# Fitting a nanobody to Rhizobium HxsD

The site on the Rhizobium His-Xaa-Ser system protein HxsD posed a problem of mixed chemistry. Its helices, strands and loops set aromatic and aliphatic side chains beside charges of both signs, so a binder had to cover greasy surface while accommodating polar groups that are costly to take out of water.

Target sequence: MNKTTETEIRFDHSFLIQSLVMPLAAGTYRLTVDEERIEELSFAAYRILAAHLEIPSIETPSLKRQHLQVTRAEIDAALLKDQQAARSPAGEDHPSRERSSS

Starting nanobody (VHH): QVQLVESGGGLVQAGGSLRLSCAASGYTFGILDMGWFRQAPGKEREGVAAMFILIGIPLYADSVKGRFTISRDKGKNTVYLQMDSLKPEDTATYYCAAVWVDEYGEEEEQWGQGTQVTVSS

Nothing was tested at the bench, and all structures and binding effects here were model predictions. Numbering runs sequentially along each chain and follows no antibody scheme. Mutations always refer to the binder, and each mutant was compared with the reference, meaning the best design up to that point.

## F29D

F29D was predicted to impair binding. The binder's Phe29, in CDR1, had rested against target Gln84, and with aspartate there the model could not place the nanobody reliably. Trading a broad ring for a short, strongly hydrated carboxylate probably removed useful packing.

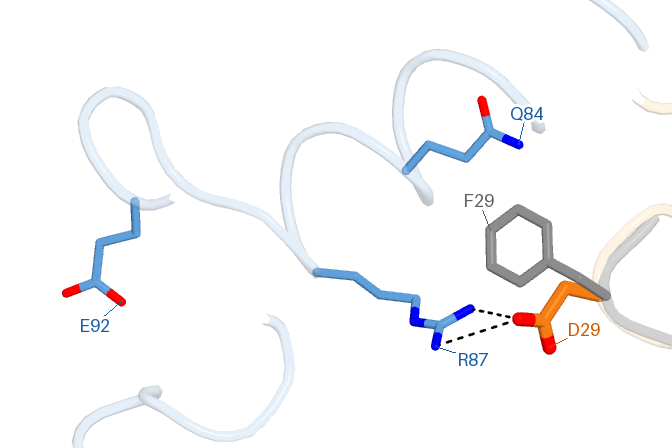
F29D near target Gln84, Arg87 and Glu92, with the old side chain gray, the new one orange and target residues blue. Dashes in these pictures mark polar contacts in a single prediction; the text counts only contacts that most of the models share.

## A50M

A50M ranked about level with the reference. In CDR2, Ala50 had only grazed target Phe43, whereas methionine lay against both Phe43 and Tyr46. There was evidently room for a larger group, though the cost of ordering a flexible chain may have offset the added contact.

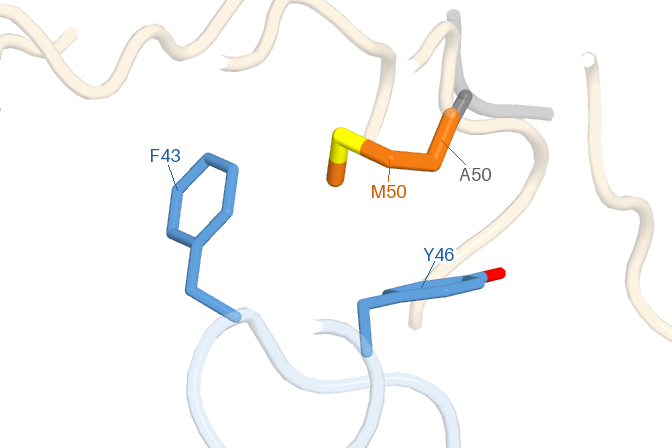
A50M beside target Phe43 and Tyr46.

## D33R

The calculation disfavored D33R. The binder's Asp33, in CDR1, had touched target Phe43 and formed a salt bridge with Arg72, while sitting near the like charge of target Asp76. The arginine mutant had no dependable pose. Any relief of repulsion from Asp76 was presumably outweighed by putting a long cation where Arg72 had found its counterion.

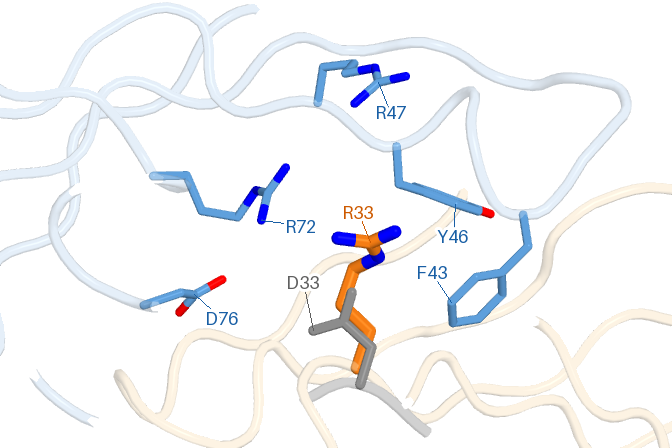
D33R with target Phe43, Tyr46, Arg47, Arg72 and Asp76.

## F52W

F52W gave a large predicted gain and became the reference. Phe52, in CDR2, had contacted target Tyr46, Leu49 and Arg72. Tryptophan stayed against Arg72, reached Val33 and Ile75 in place of the other two, and hydrogen-bonded to Asp76. The backbone of binder Leu32 also gained a hydrogen bond to Arg72, and binder Lys65 no longer sat near target Lys3.

An indole offers a wide nonpolar face along with an NH donor, which plausibly suited a spot where aliphatic residues bordered a carboxylate.

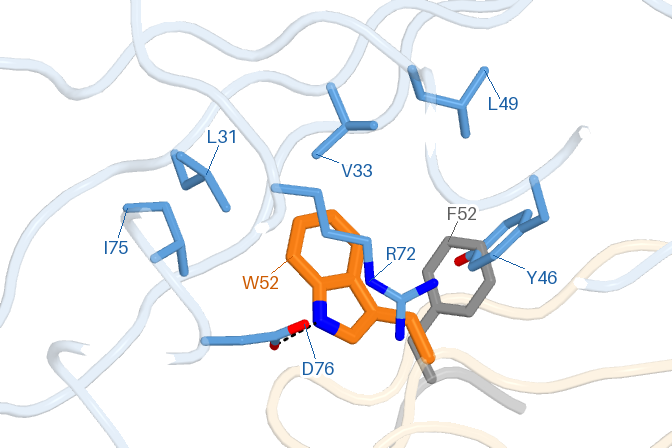
F52W among target Leu31, Val33, Tyr46, Leu49, Arg72, Ile75 and Asp76.

## E108Q

With E108Q, predicted binding was essentially unchanged, and the reference stayed. Neither glutamate nor glutamine at this CDR3 position kept up contact with the target, so the charge seemed to matter little. A salt bridge between binder Asp33 and target Arg47 disappeared without apparent cost.

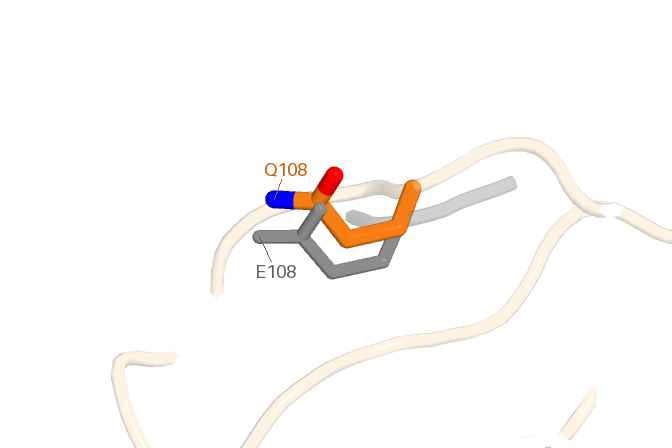
E108Q, with no target residue near enough to draw.

## F29Y/A50L/L59F

F29Y/A50L/L59F ranked better, and all three mutations were carried forward. Phe29 had by now only skimmed target Leu80 and Gln84, while tyrosine settled against both. Leu50 extended alanine's contact with target Phe43 to Leu41, Ser42 and Tyr46. Also in CDR2, Phe59 kept leucine's contact with target Tyr46 and exchanged Leu41 for Glu35 and Leu49. Elsewhere, binder Trp52 reached target Leu31, and binder Glu109 met Phe43.

Larger side chains probably filled the interface more completely, but this mutant could not divide the credit among them.

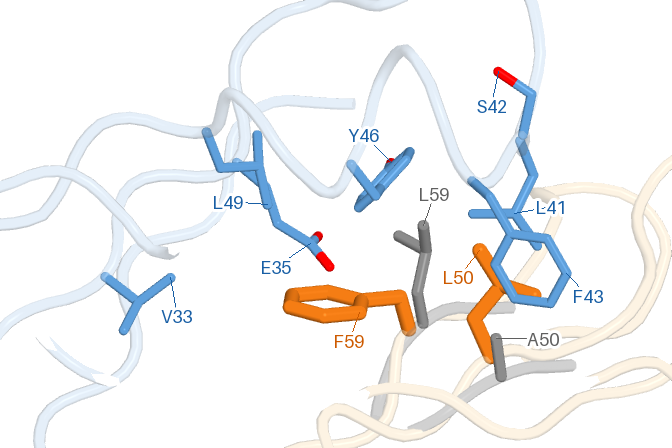
L59F and A50L with target Val33, Glu35, Leu41, Ser42, Phe43, Tyr46 and Leu49.

## V99L

V99L was predicted to improve binding and joined the reference. Valine and leucine at this CDR3 position both lay against target Phe43 and Arg47, and binder Leu50 actually lost touch with Ser42, so the contacts alone did not explain the gain. Leucine's longer reach may have fitted the ring and the arginine's aliphatic stem more snugly.

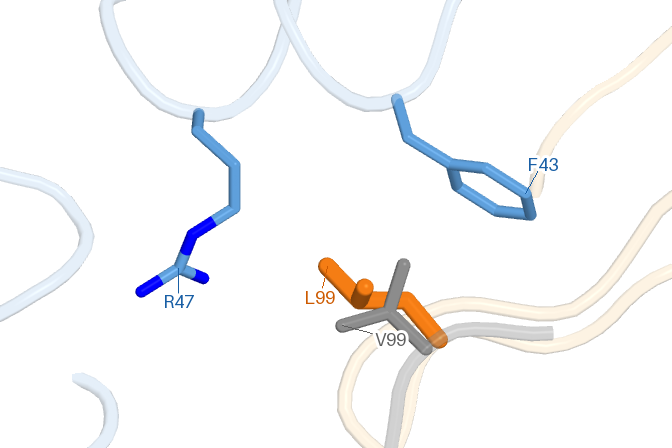
V99L against target Phe43 and Arg47.

## L32N/L54G/L99F

By the model, L32N/L54G/L99F was far less likely to bind. In CDR1, Asn32 kept the backbone hydrogen bond to target Arg72, but leaned on that residue instead of Asp76. In CDR2, Leu54 had covered target Asp76, Leu79 and Leu80, whereas glycine merely brushed the first two. Phe99 held neither of leucine's contacts.

The pose shifted, separating binder Asp33 from target Phe43, and binder Leu50 from Leu41 and Tyr46. Stripping nonpolar cover from the helix was a plausible cause, although no mutation could be blamed individually.

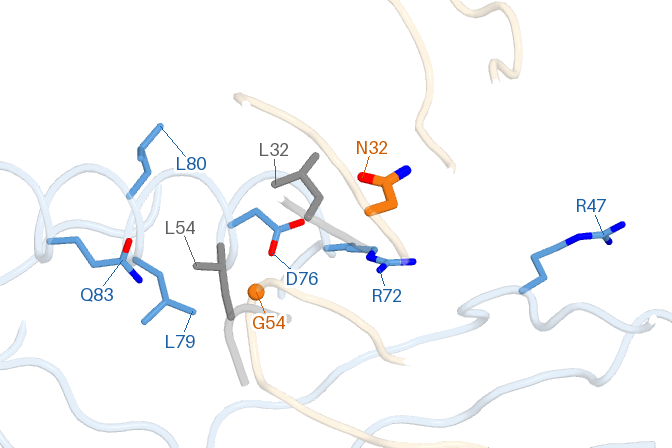
L32N and L54G near target Arg47, Arg72, Asp76, Leu79, Leu80 and Gln83.

## Y29T/L32T/D33Q

A large predicted loss followed Y29T/L32T/D33Q, all in CDR1. Thr29 scarcely reached target Leu80 and left Gln84 behind. Thr32 still touched Asp76 but lacked the backbone bond to Arg72, and Gln33 lay against Tyr46 and Arg72 with no charge to form a salt bridge.

Binder Glu107 paired with Arg72 instead and Val101 met Leu80, while binder Leu50 and Leu99 lost target Leu41 and Arg47, respectively. The new contacts apparently could not make up for the combined loss of packing and polar anchoring.

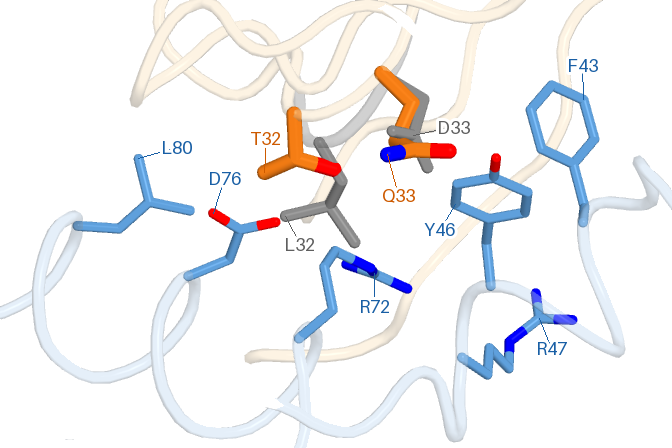
L32T and D33Q with target Phe43, Tyr46, Arg47, Arg72, Asp76 and Leu80.

## W52H

W52H ranked far worse. Histidine hydrogen-bonded to both target Arg72 and Asp76 and still rested on Arg72, but it lost tryptophan's packing against Leu31, Val33 and Ile75. Hydrogen bonding alone therefore seemed insufficient, and much of the indole's value probably lay in reaching those nonpolar residues.

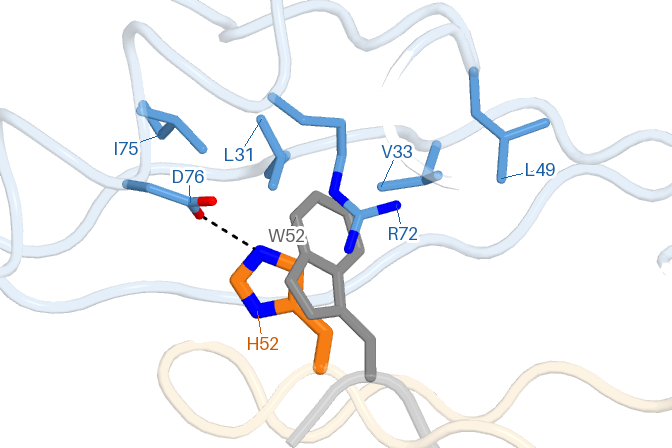
W52H among target Leu31, Val33, Leu49, Arg72, Ile75 and Asp76.

## P58S

The calculation was indifferent to P58S, which was not kept. Although this CDR2 position lay between two interface residues, neither proline nor serine made lasting contact with the target. Proline's backbone restraint appeared dispensable.

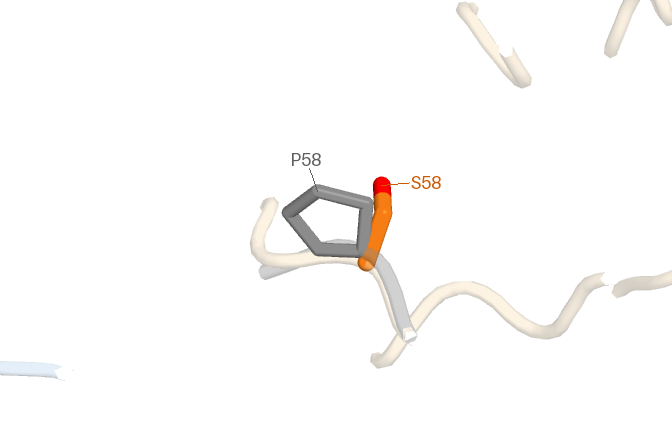
P58S, with no target residue within drawing range.

## Y29E

Y29E was predicted to impair binding severely. Where tyrosine had lain against target Leu80 and Gln84, glutamate only grazed Leu80 and Gln83. Binder Leu32 picked up Leu80 but lost its backbone hydrogen bond to Arg72. As with aspartate earlier, a carboxylate seemed a poor substitute for a ring on this helical surface.

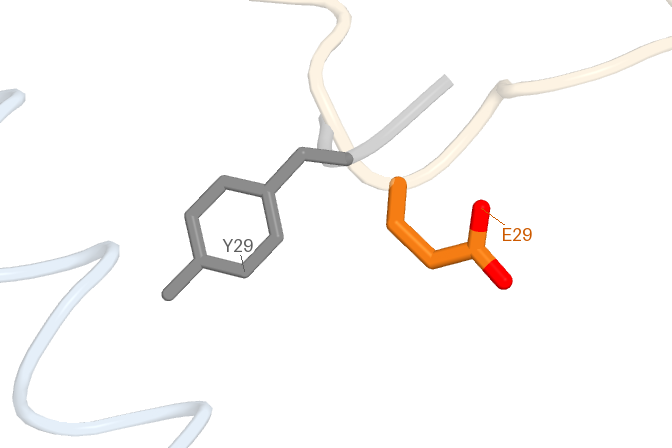
Y29E, with the old binder overlaid on the new pose and no target residue close enough to draw.

## L54I/L99F/V101L

L54I/L99F/V101L was strongly disfavored by the calculation. Ile54 kept target Leu79 and Leu80 but traded Asp76 for Gln83. Phe99 retained Phe43 and lost Arg47. In CDR3, Val101 had been at the fringe of target Leu80, whereas Leu101 lay against Phe43 and Arg47.

Binder Leu32 and Glu107 also met Phe43, while Leu50 and framework Phe37 lost it, and Phe37 left target Ser42 too. All three mutations preserved hydrophobicity, so the trouble was probably shape, with the group rearranging the packing around Phe43.

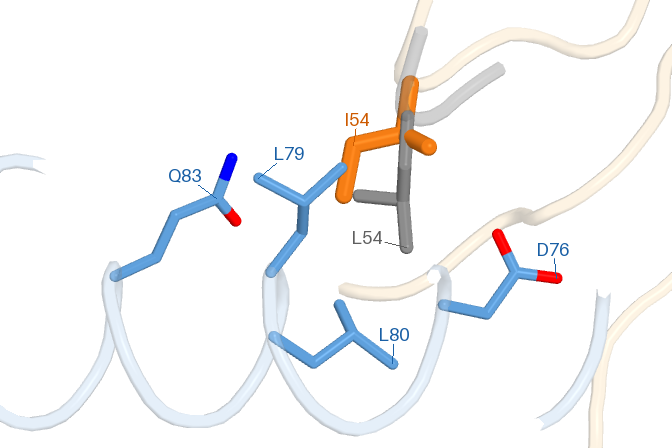
L54I beside target Asp76, Leu79, Leu80 and Gln83.

## Y29F

Y29F ranked worse. Phenylalanine kept tyrosine's contacts with target Leu80 and Gln84 and added Gln83, so lost packing did not account for the result. The hydroxyl may have suited this partly polar edge, though no hydrogen bond was identified. This reversion suggested that Tyr29 had contributed to the earlier triple mutant's predicted gain.

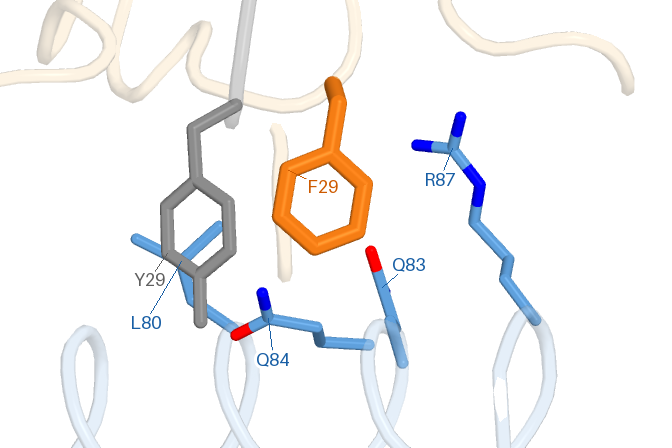
Y29F near target Leu80, Gln83, Gln84 and Arg87, with the old binder overlaid on the new pose.

## W52Q/I57Q/L99F

The model judged W52Q/I57Q/L99F much less likely to bind. No trustworthy pose emerged, leaving only the old contacts to interpret. Trp52 had bridged the target's strands and helix, Ile57 in CDR2 had covered target Thr5, Thr7 and Val33, and Leu99 had rested on Phe43 and Arg47. The glutamines probably removed too much nonpolar surface. Phe99 had again appeared in a poor mutant, but it was never tried alone.

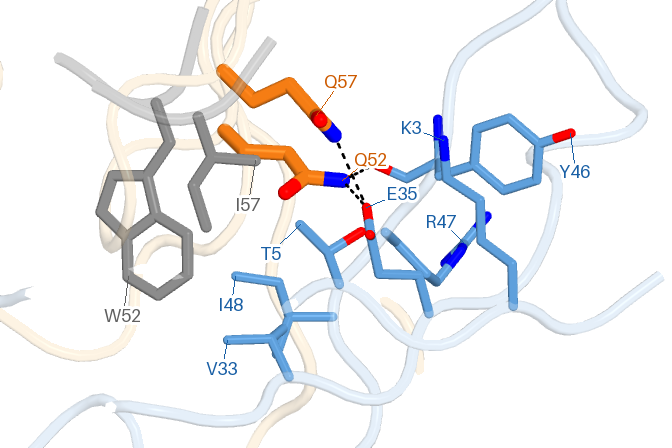
W52Q and I57Q with target Lys3, Thr5, Val33, Glu35, Tyr46, Arg47 and Ile48.

## D33T

D33T brought a steep predicted loss. Threonine kept target Phe43 and added Tyr46, but replaced the Arg72 salt bridge with a hydrogen bond. The backbone of binder Trp52 gained a bond to Tyr46, while binder Leu50 lost Phe43 and Leu99 lost Arg47. Together with the arginine and glutamine mutants, this suggested that the negative charge mattered and that a neutral polar group could not stand in for it.

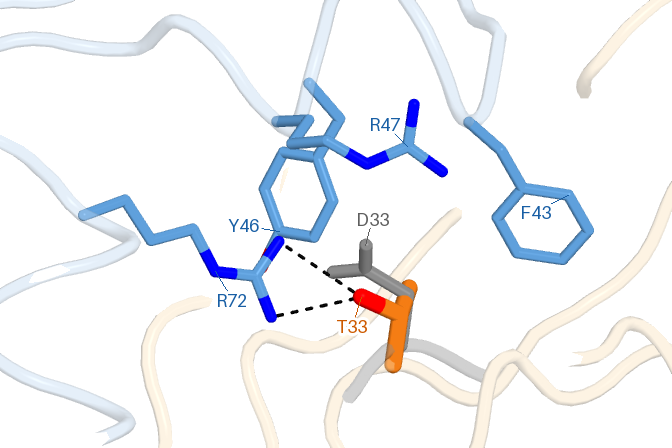
D33T with target Phe43, Tyr46, Arg47 and Arg72.

## What the predictions favored

The best design overall was F29Y/A50L/F52W/L59F/V99L, which ranked far better than the start and had a confidently predicted interface.

Final sequence: QVQLVESGGGLVQAGGSLRLSCAASGYTYGILDMGWFRQAPGKEREGVALMWILIGIPFYADSVKGRFTISRDKGKNTVYLQMDSLKPEDTATYYCAALWVDEYGEEEEQWGQGTQVTVSS

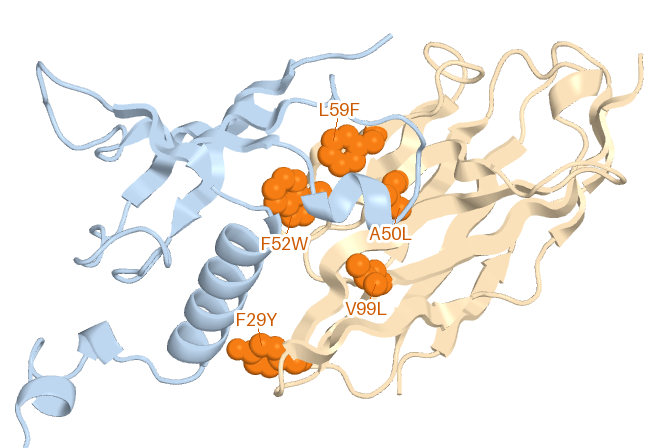
The final complex, with the target pale blue, the binder pale orange and side chains that differ from the start as orange spheres.

The predictions favored tryptophan at binder position 52, covering target Leu31, Val33 and Ile75 while hydrogen-bonding to Asp76. Target Arg72 was best served by a carboxylate at binder position 33, alongside a backbone hydrogen bond from Leu32. At binder position 29, tyrosine was the preferred ring against target Leu80 and Gln84.

Target Phe43 sat in a largely nonpolar cradle of binder Phe37, Leu50, Ala97, Leu99 and Trp111, with leucine favored over valine at 99. Binder Leu54 covered the helix at Leu79 and Leu80, Ile55 and Ile57 covered the strands, Phe59 lay on Tyr46 and Leu49, and Glu107 paired with Arg47. These peripheral choices were less certain, since none was varied alone.

The calculations argued against acids at binder position 29, loss of the negative charge at 33, and smaller polar residues at 52. They also cast doubt on phenylalanine at 99 and on replacing Leu54, though only in combinations. Mutations at the noncontacting positions 58 and 108 made little difference. Above all, the model favored well-fitted nonpolar cover that left the polar partners of target Arg72 and Asp76 in place.